# A minibinder for a bacterial cupin domain

The target is a bacterial cupin type-2 domain-containing protein.

Target sequence: MSDSNWKVFVVDALRSQLDGAPVEYQEFLKVLALSCGIYHLAAGSTDMQSPHDEDEVYHVLSGRARMRLGDEERDVTPGTLLYVGATTDHSFFEIEEDMTLLVFFTGTAG

Starting binder sequence: NNKMSKYLYIYRFLVTFLMDGETVYTMMPIRTRGPEDVAREMAIEKFKKWMGNKYDSIEKVKFLSERRIQ

Co-folded model of the target and the binder:
Amino acid sequence: MSDSNWKVFVVDALRSQLDGAPVEYQEFLKVLALSCGIYHLAAGSTDMQSPHDEDEVYHVLSGRARMRLGDEERDVTPGTLLYVGATTDHSFFEIEEDMTLLVFFTGTAG
Amino acid sequence: NNKMSKYLYIYRFLVTFLMDGETVYTMMPIRTRGPEDVAREMAIEKFKKWMGNKYDSIEKVKFLSERRIQ
């Protein structure tokens, strides 16, 4: 088994490994500097902000919802990329269509 | 046995809880040198501090991942 400094992932393969739970997260990459995962939120579910001490990037692959970012709200649709700095409150709500997104956690705050 | 590692980890849990009769989800990250069961207890305590009296019940705490960060 090689300890290569590169890895390749195919999004359709990551999506196919989801088991159909209404809310599901699967980490597919972890290294010292960052983590990557795929996150599924069924229509009608609610994701509420939680305390974070990592910077985050979300990439919306499919679905339609609203996102709360601090005191601001906005629509999110496929192709949306969002940066959320550490400790910034955020949530996904009014999920109208099943959401699937990539999530990147980075940084070593503290 | 809750042995502490020489490495620092971020554990991530999916907390499922009831709030005003509705199911809600949050990801709860925990930084610790402790093992998963210590991290799980820390996640429950961090959740309780965050929510105060604003939730009905914790329904599930699911381990998602652990990642070495030091």
């Amino acid at each position: 088994m090689s300890d290569s400094n590169w890895k390749v992932f195919v999004v359709d393969a990551l999506r196919s490994q989801l088991d159909g739970a209404p809310v599901e997260y699967q980490e597919f990459l972890k290294v010292l500097a960052l983590s990557c995962g795929i996150y599924h939120l069924a229509a009608g579910s609610t994701d509420m902000q939680s305390p974070h001490d990592e910077d985050e990037v979300y990439h919306v692959l499919s679905g339609r919802a609203r996102m709360r970012l601090g005191d601001e709200e906005r629509d999110v649709t496929p192709g949306t990329l969002l940066y959320v700095g550490a400790t910034t409150d955020h949530s996904f709500f009014e999920i109208e269509e099943d959401m699937t997104l990539l999530v990147f956690f980075t940084g070593t705050a503290g | 046995n809750n042995k502490m590692s020489k490495y620092l980890y971020i554990y991530r849990f999916l907390v499922t809880f009831l709030m005003d009769g509705e199911t809600v989800y949050t990801m709860m990250p925990i930084r610790t040198r402790g093992p998963e069961d210590v991290a799980r207890e820390m996640a429950i305590e961090k959740f309780k501090k965050w929510m105060g009296n604003k939730y009905d019940s914790i329904e599930k705490v699911k381990f998602l991942s652990e990642r070495r960060i030091q």

All structures and outcomes here are computed predictions, and none has been tested experimentally.

## Contacts along the binder's strands

The first step is p.Arg12Leu + p.Arg31Lys + p.Trp50Phe. Binder Arg12 forms a salt bridge with target Glu54 and lies against Phe105, Arg31 pairs with target Asp53, and helical Trp50 covers target Met48 to Pro51. The variant's predicted grip is looser than before. Both salt bridges vanish, and Phe50 reaches only target Ser50 and Pro51. Any of these losses could be responsible, and the starting design remains the parent sequence.

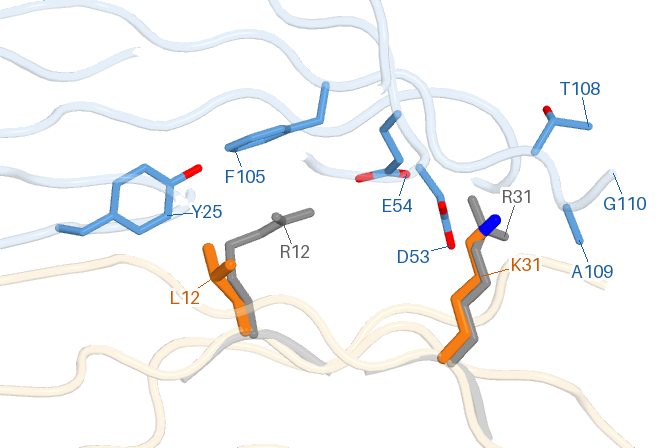
Binder edits p.Arg12Leu and p.Arg31Lys near target Asp53, Glu54 and Phe105, with old side chains gray, new ones orange and target residues blue. These views use one predicted model apiece and draw its polar contacts as dashes; a bond that most other predictions lack is treated as absent in the text.

Next comes p.Leu14Ile + p.Pro29Ser + p.Arg68Leu, replacing residues that touch target Val23, His52 and Leu32, respectively. In a word, the prediction is worse. Ile14 and Leu68 keep their partners, but Ser29 leaves His52, a possible cause that this combination cannot isolate.

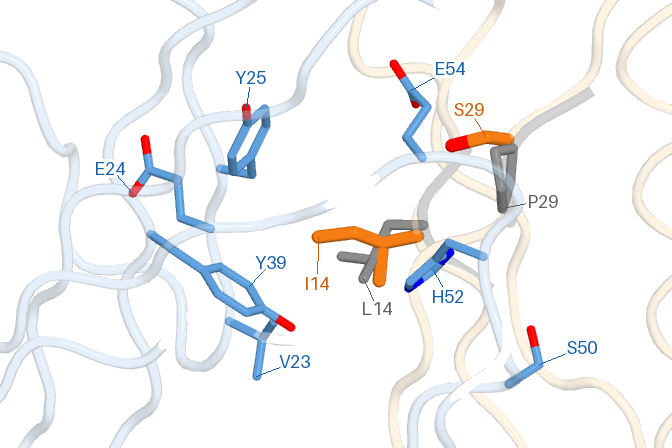
Edits p.Leu14Ile and p.Pro29Ser with target Val23, Glu24, His52 and Glu54.

The edit p.Glu66Gln removes the charge from a residue whose backbone hydrogen-bonds to target Lys30. Predicted binding strength is about level with the parent sequence, which is retained. The bond persists, as expected for a main-chain contact.

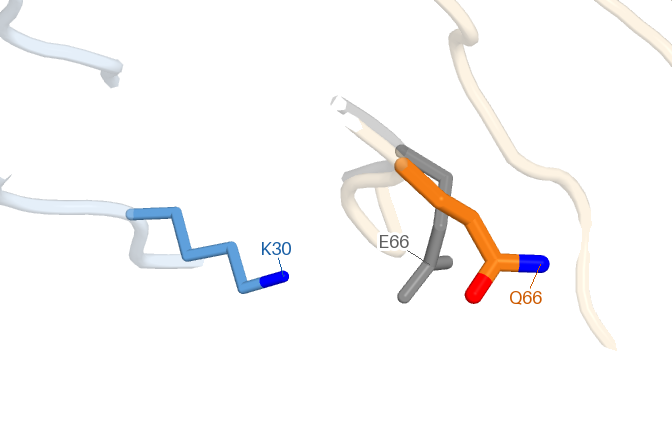
Edit p.Glu66Gln beside target Lys30.

In p.Arg12Glu + p.Leu64Ile + p.Arg68Lys, the old residues contact target Glu54 and Phe105, Tyr25, and Leu32, respectively. The variant is predicted to be a far worse binder. The model finds no reliable placement for it, so new contacts cannot be read. Repulsion between Glu12 and target Glu54 is plausible, but the other edits may contribute.

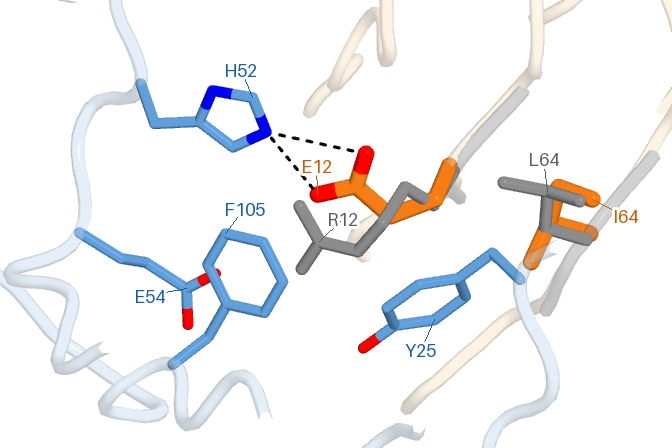
Edits p.Arg12Glu and p.Leu64Ile with target Tyr25, Glu54 and Phe105.

## Around target Met48, Tyr25 and His52

The edit p.Thr26Tyr replaces a second-strand residue that hydrogen-bonds to the backbone of target Met48. The modelled grip loosens. Tyr26 contacts target Gln49 and Ser50, hydrogen-bonding to the latter, but the Met48 bond disappears, as does binder Met19's contact with that residue. A short side chain probably positions its hydroxyl better against this loop.

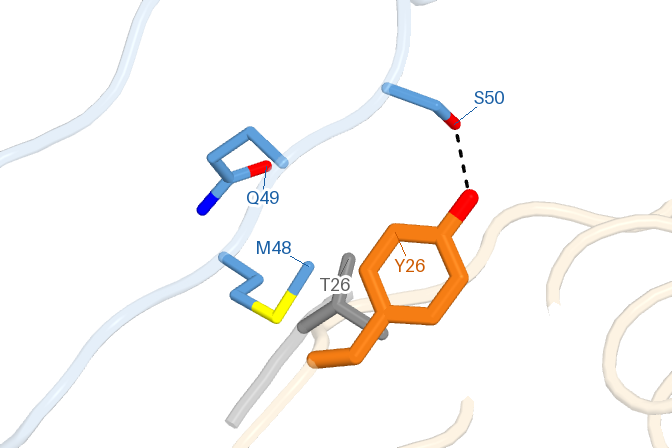
Edit p.Thr26Tyr with target Met48, Gln49 and Ser50.

On the third strand, p.Leu64Glu changes a residue resting against target Tyr25. The computed verdict is much worse. Glu64 still touches the ring, while binder Met27 loses target Tyr39. A carboxylate may be costly in a place suited to leucine, although the contacts hardly explain so large an effect.

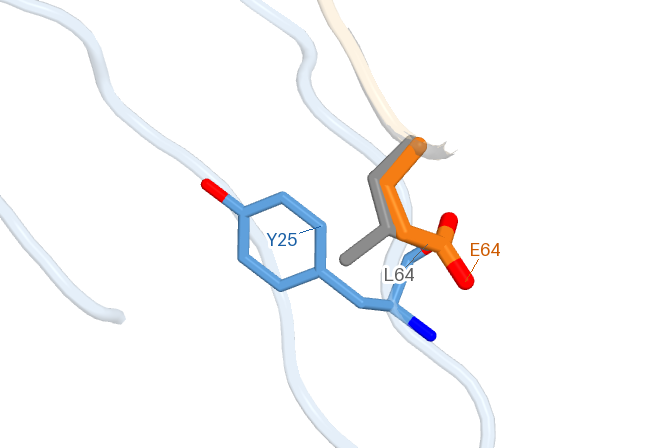
Edit p.Leu64Glu beside target Tyr25.

The next step, p.Pro29Leu, alters only the proline lying against target His52. Predicted binding strength falls below that of the parent sequence. Leu29 keeps His52 and adds target Phe105, and binder Arg12 gains a salt bridge, though Met27 loses target Tyr39. Since serine also appeared in a weaker variant, proline's shape or backbone constraint may matter more than added contact.

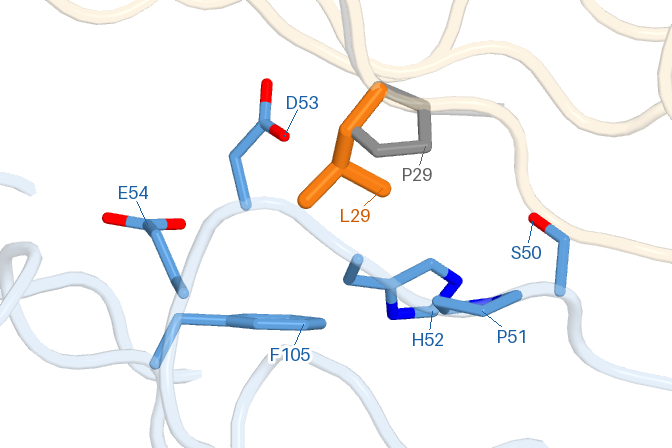
Edit p.Pro29Leu with target His52 and Phe105.

## The third strand's end and the second strand's core

The edit p.Arg68Met replaces a side chain that leans on target Leu32. The variant is predicted to bind about as well as the parent sequence and is not adopted. Met68 only grazes Leu32, suggesting that neither this contact nor the charge contributes much.

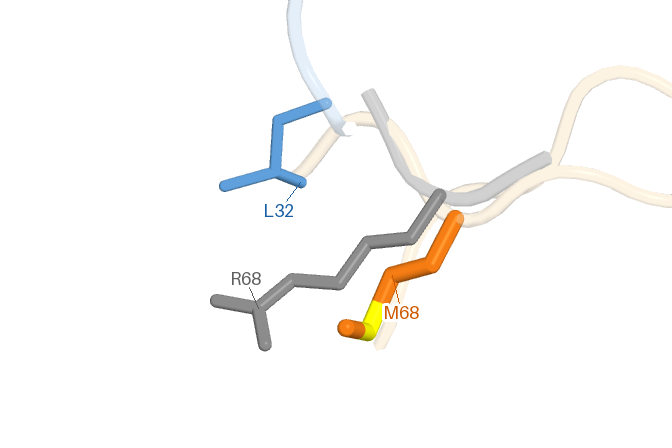
Edit p.Arg68Met beside target Leu32.

With p.Glu66Arg, the charge reverses at the position bonded to target Lys30. The predicted grip is essentially no tighter or looser. The backbone bond survives again, so this site appears indifferent to side-chain charge. Glu66 stays.

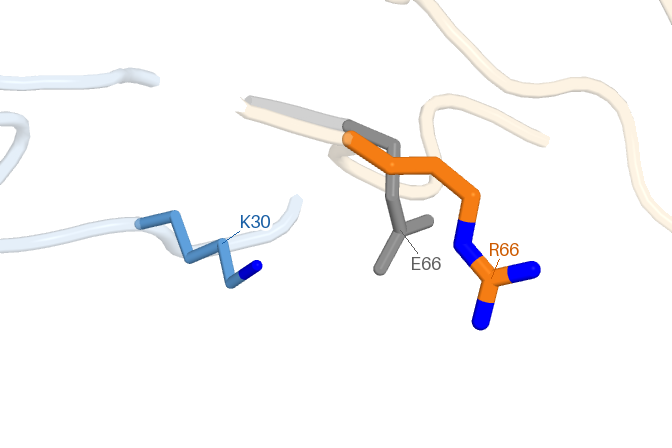
Edit p.Glu66Arg beside target Lys30.

The edit p.Tyr25Ile changes a binder residue that touches target Val23 and Ser45 and pairs its backbone with Thr46 and Met48. The prediction is neutral, leaving the parent sequence unchanged. Ile25 keeps both backbone bonds and contacts target Val23, Leu41 and Asp47. Strand-favoring isoleucine can apparently stand in for the ring.

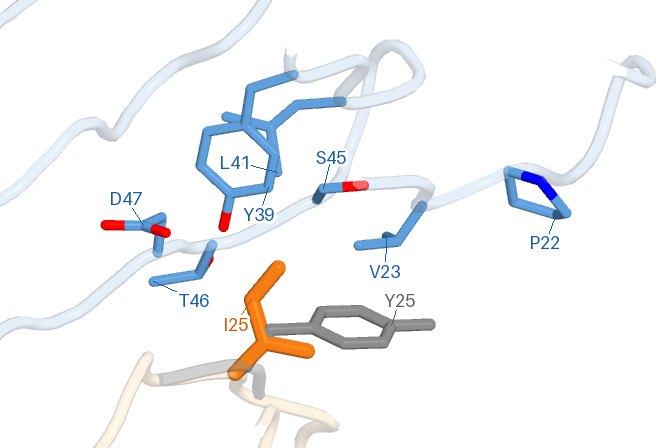
Edit p.Tyr25Ile with target Val23, Leu41, Thr46 and Asp47.

The following step is p.Arg12Trp + p.Met27Phe + p.Ile69Ala. Arg12 pairs with target Glu54, Met27 contacts target Tyr25 and Tyr39 and bonds through its backbone to Ser50, and Ile69 brushes target Leu32. Computed binding strength is lower. Both new rings reach target Phe105, and Phe27 shifts its backbone bonding to target Gln49 and His52. Extra packing may fail to repay the loss of Arg12's salt bridge, even though binder Arg31 now pairs with Glu54.

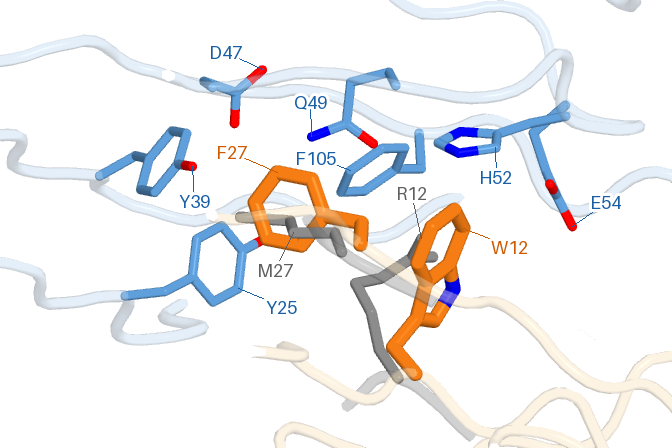
Edits p.Arg12Trp and p.Met27Phe with target Tyr25, Tyr39, His52, Glu54 and Phe105.

## The first strand, the helix and target Glu54

The edit p.Leu14Trp enlarges a first-strand residue that touches target Val23. This variant is predicted to be a better binder and becomes the parent sequence. Trp14 spans target Val23, Glu24 and Tyr25, while binder Arg12 gains a second salt bridge, to target Glu27. The broad indole surface and added charge pairing probably outweigh the loss of binder Tyr25's backbone bonds.

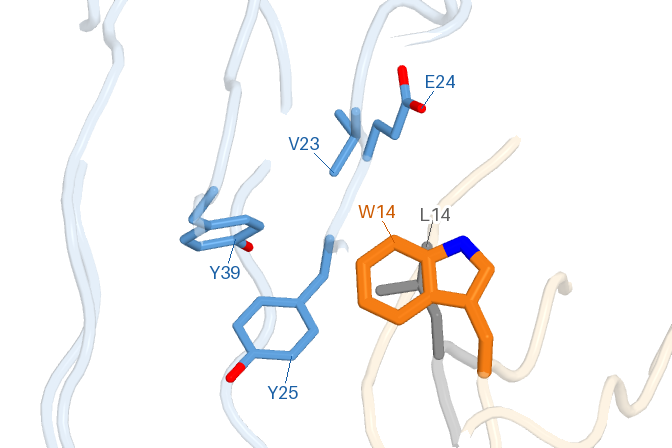
Edit p.Leu14Trp with target Val23, Glu24 and Tyr25.

In p.Tyr25Trp + p.Trp50Lys + p.Arg68Leu, the old residues contact target Val23, the loop from Met48 to Pro51, and Leu32, respectively. The modelled grip is far looser. Lys50 hydrogen-bonds to target Gln49 and Ser50 but gives up the ring's packing, and binder Thr26 and Leu-adjacent strand contacts are not spared: Thr26 and Met27 both lose their bonds to Ser50. Removing this loop's aromatic cover is a likely cause, though it is not isolated.

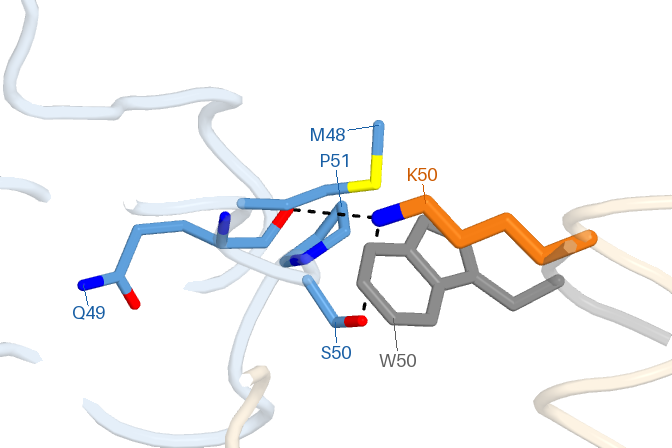
Edit p.Trp50Lys with target Met48, Gln49, Ser50 and Pro51.

Now p.Arg12Leu is made alone, replacing the arginine that bridges target Glu27 and Glu54 and lies against Phe105. The prediction, in short, is much worse. Leu12 loses all these contacts and merely skims target Tyr25. This points to the need for a long, positive side chain between the two carboxylates, consistent with every earlier replacement here.

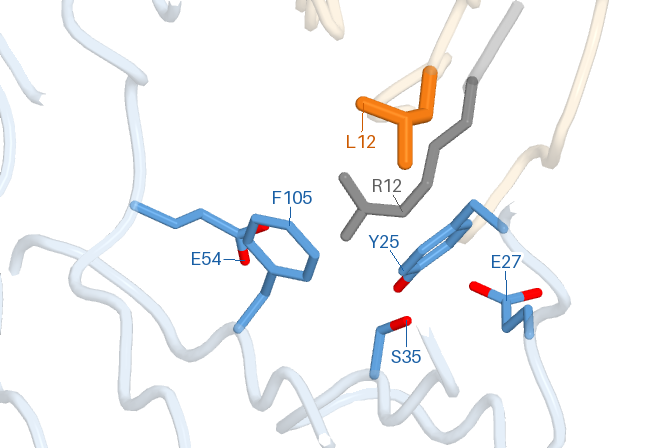
Edit p.Arg12Leu with target Tyr25, Glu27, Glu54 and Phe105.

The edit p.Arg67Lys changes a residue that contacts target Lys30, Val31, Leu34 and Ser35, bonds to the Val31 and Leu32 backbone, and pairs with Glu54. Predicted binding strength drops. Lys67 still hydrogen-bonds to the target backbone, but loses the salt bridge and some packing. Arginine's branched guanidinium can probably serve several partners at once, as a single amine cannot.

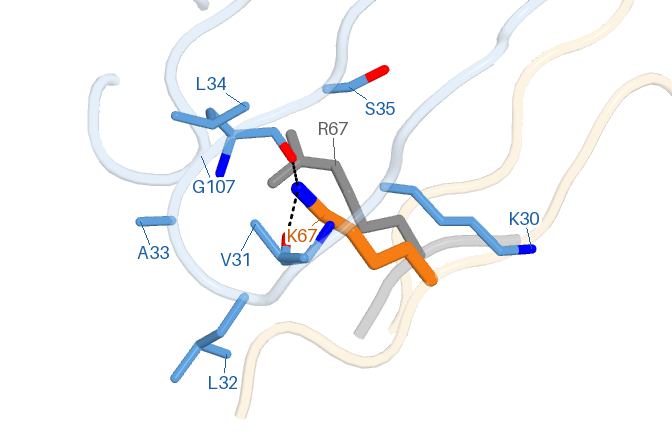
Edit p.Arg67Lys with target Lys30, Val31, Leu32, Leu34 and Ser35.

## The target's central loop and its flanks

The next step is p.Val24Tyr + p.Met27Leu + p.Ile69Val. Val24 touches target Met48, Met27 contacts target Tyr25 and Phe105 and bonds to Ser50, and Ile69 grazes target Leu32. The variant is predicted to bind better, and all three edits enter the parent sequence. Tyr24 reaches target Thr46 as well as Met48, while Leu27 and Val69 preserve the old contacts. Binder Thr26 and Lys46 gain packing against target Met48 and Pro51, respectively. A closer fit along this loop may explain the gain, but no single edit can be credited.

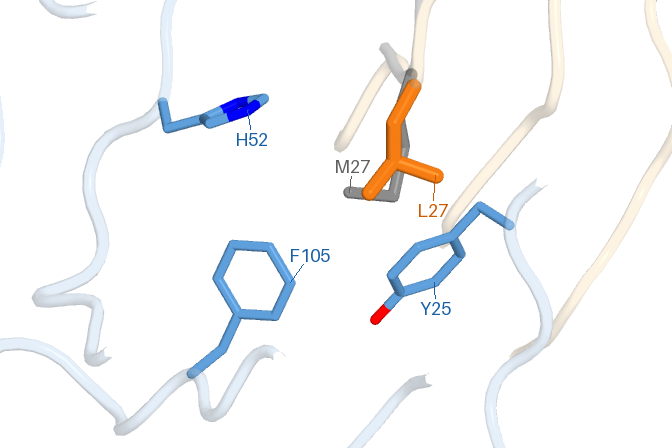
Edit p.Met27Leu with target Tyr25, His52 and Phe105.

The edit p.Thr26Gln replaces a threonine now bonded to the backbone of both target Met48 and Ser50. The predicted grip is much looser. Gln26 still touches Met48 but makes neither bond. Like tyrosine, it is probably too long to place its polar group where threonine does.

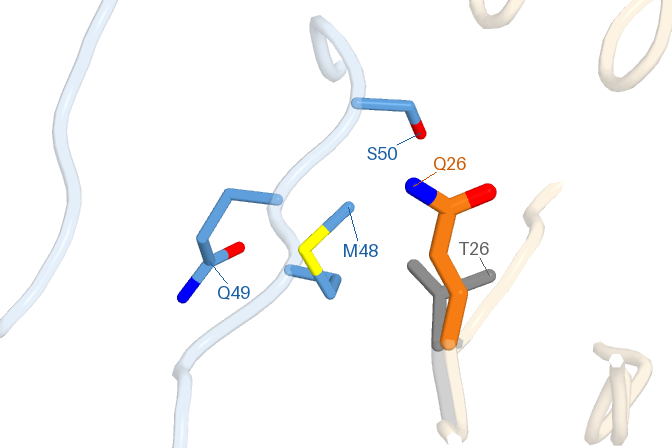
Edit p.Thr26Gln with target Met48, Gln49 and Ser50.

In p.Arg31Leu + p.Glu66Asn + p.Gln70Gly, Arg31 pairs with target Asp53, Glu66 bonds to target Lys30, and Gln70 lightly touches target Leu32. The computed result is far worse, and the binder's placement is too uncertain to interpret. Given the earlier tolerance at position 66, removing Asp53's charged partner is a reasonable but unproven explanation.

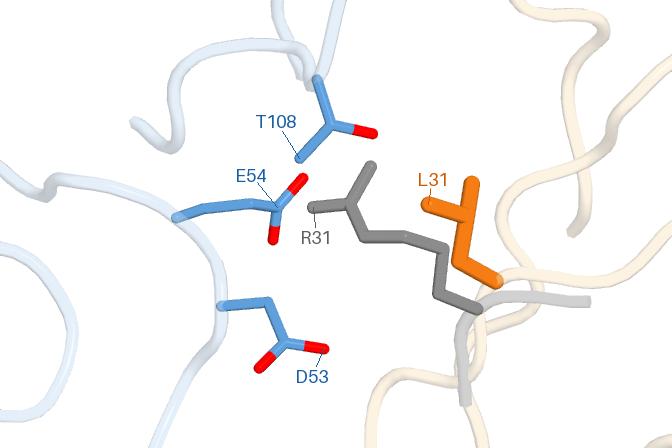
Edit p.Arg31Leu with target Asp53, Glu54 and Thr108.

The edit p.Leu64Phe enlarges a residue that now makes only slight contact with target Tyr25. Predicted binding strength is far lower. Phe64 contacts target Tyr25, Gln26 and Glu27, but binder Ser65 loses its bond to Glu27 and Leu27 leaves target Phe105. The ring may displace its neighbors. Together with the glutamate and isoleucine variants, this suggests that both leucine's shape and its nonpolar character matter.

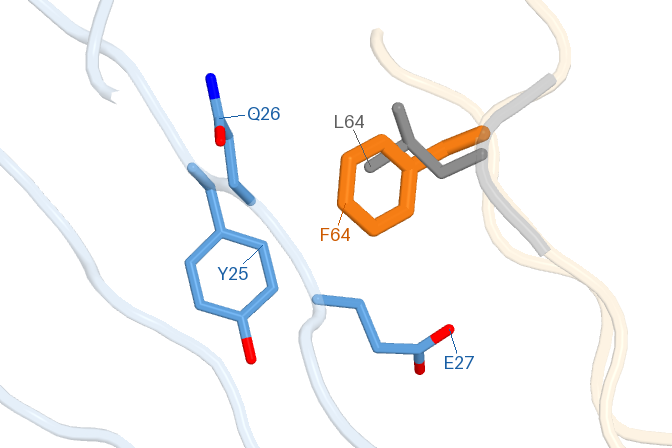
Edit p.Leu64Phe with target Tyr25, Gln26 and Glu27.

## What the target asks of a binder

The best design carries p.Leu14Trp + p.Val24Tyr + p.Met27Leu + p.Ile69Val. It is predicted to bind better than the starting design, with a confidently modelled interface.

Final binder sequence: NNKMSKYLYIYRFWVTFLMDGETYYTLMPIRTRGPEDVAREMAIEKFKKWMGNKYDSIEKVKFLSERRVQ

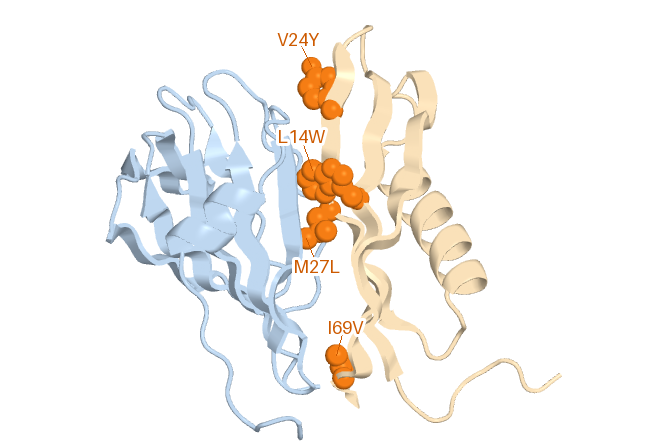
The final complex, with the target pale blue, the binder pale orange and side chains that differ from the start shown as orange spheres.

The predictions favor arginine at binder positions 12 and 67, facing target Glu27 and Glu54, and less certainly at 31, facing Asp53. They favor tryptophan at 14, across target Val23 to Tyr25. Along the target's Met48 loop, they favor the short hydroxyl side chain of Thr26 and, on evidence from combined edits, Trp50 and the pairing of Tyr24 with Leu27. Binder Pro29 and Leu64 are best kept, whereas positions 25, 66 and 68 tolerate the single edits tried.

The changes to avoid are removing the arginines that face target acids, lengthening residue 26, and adding charge or bulk at 64. Extra contacts alone do not ensure stronger predicted binding, especially when existing hydrogen bonds or salt bridges are lost.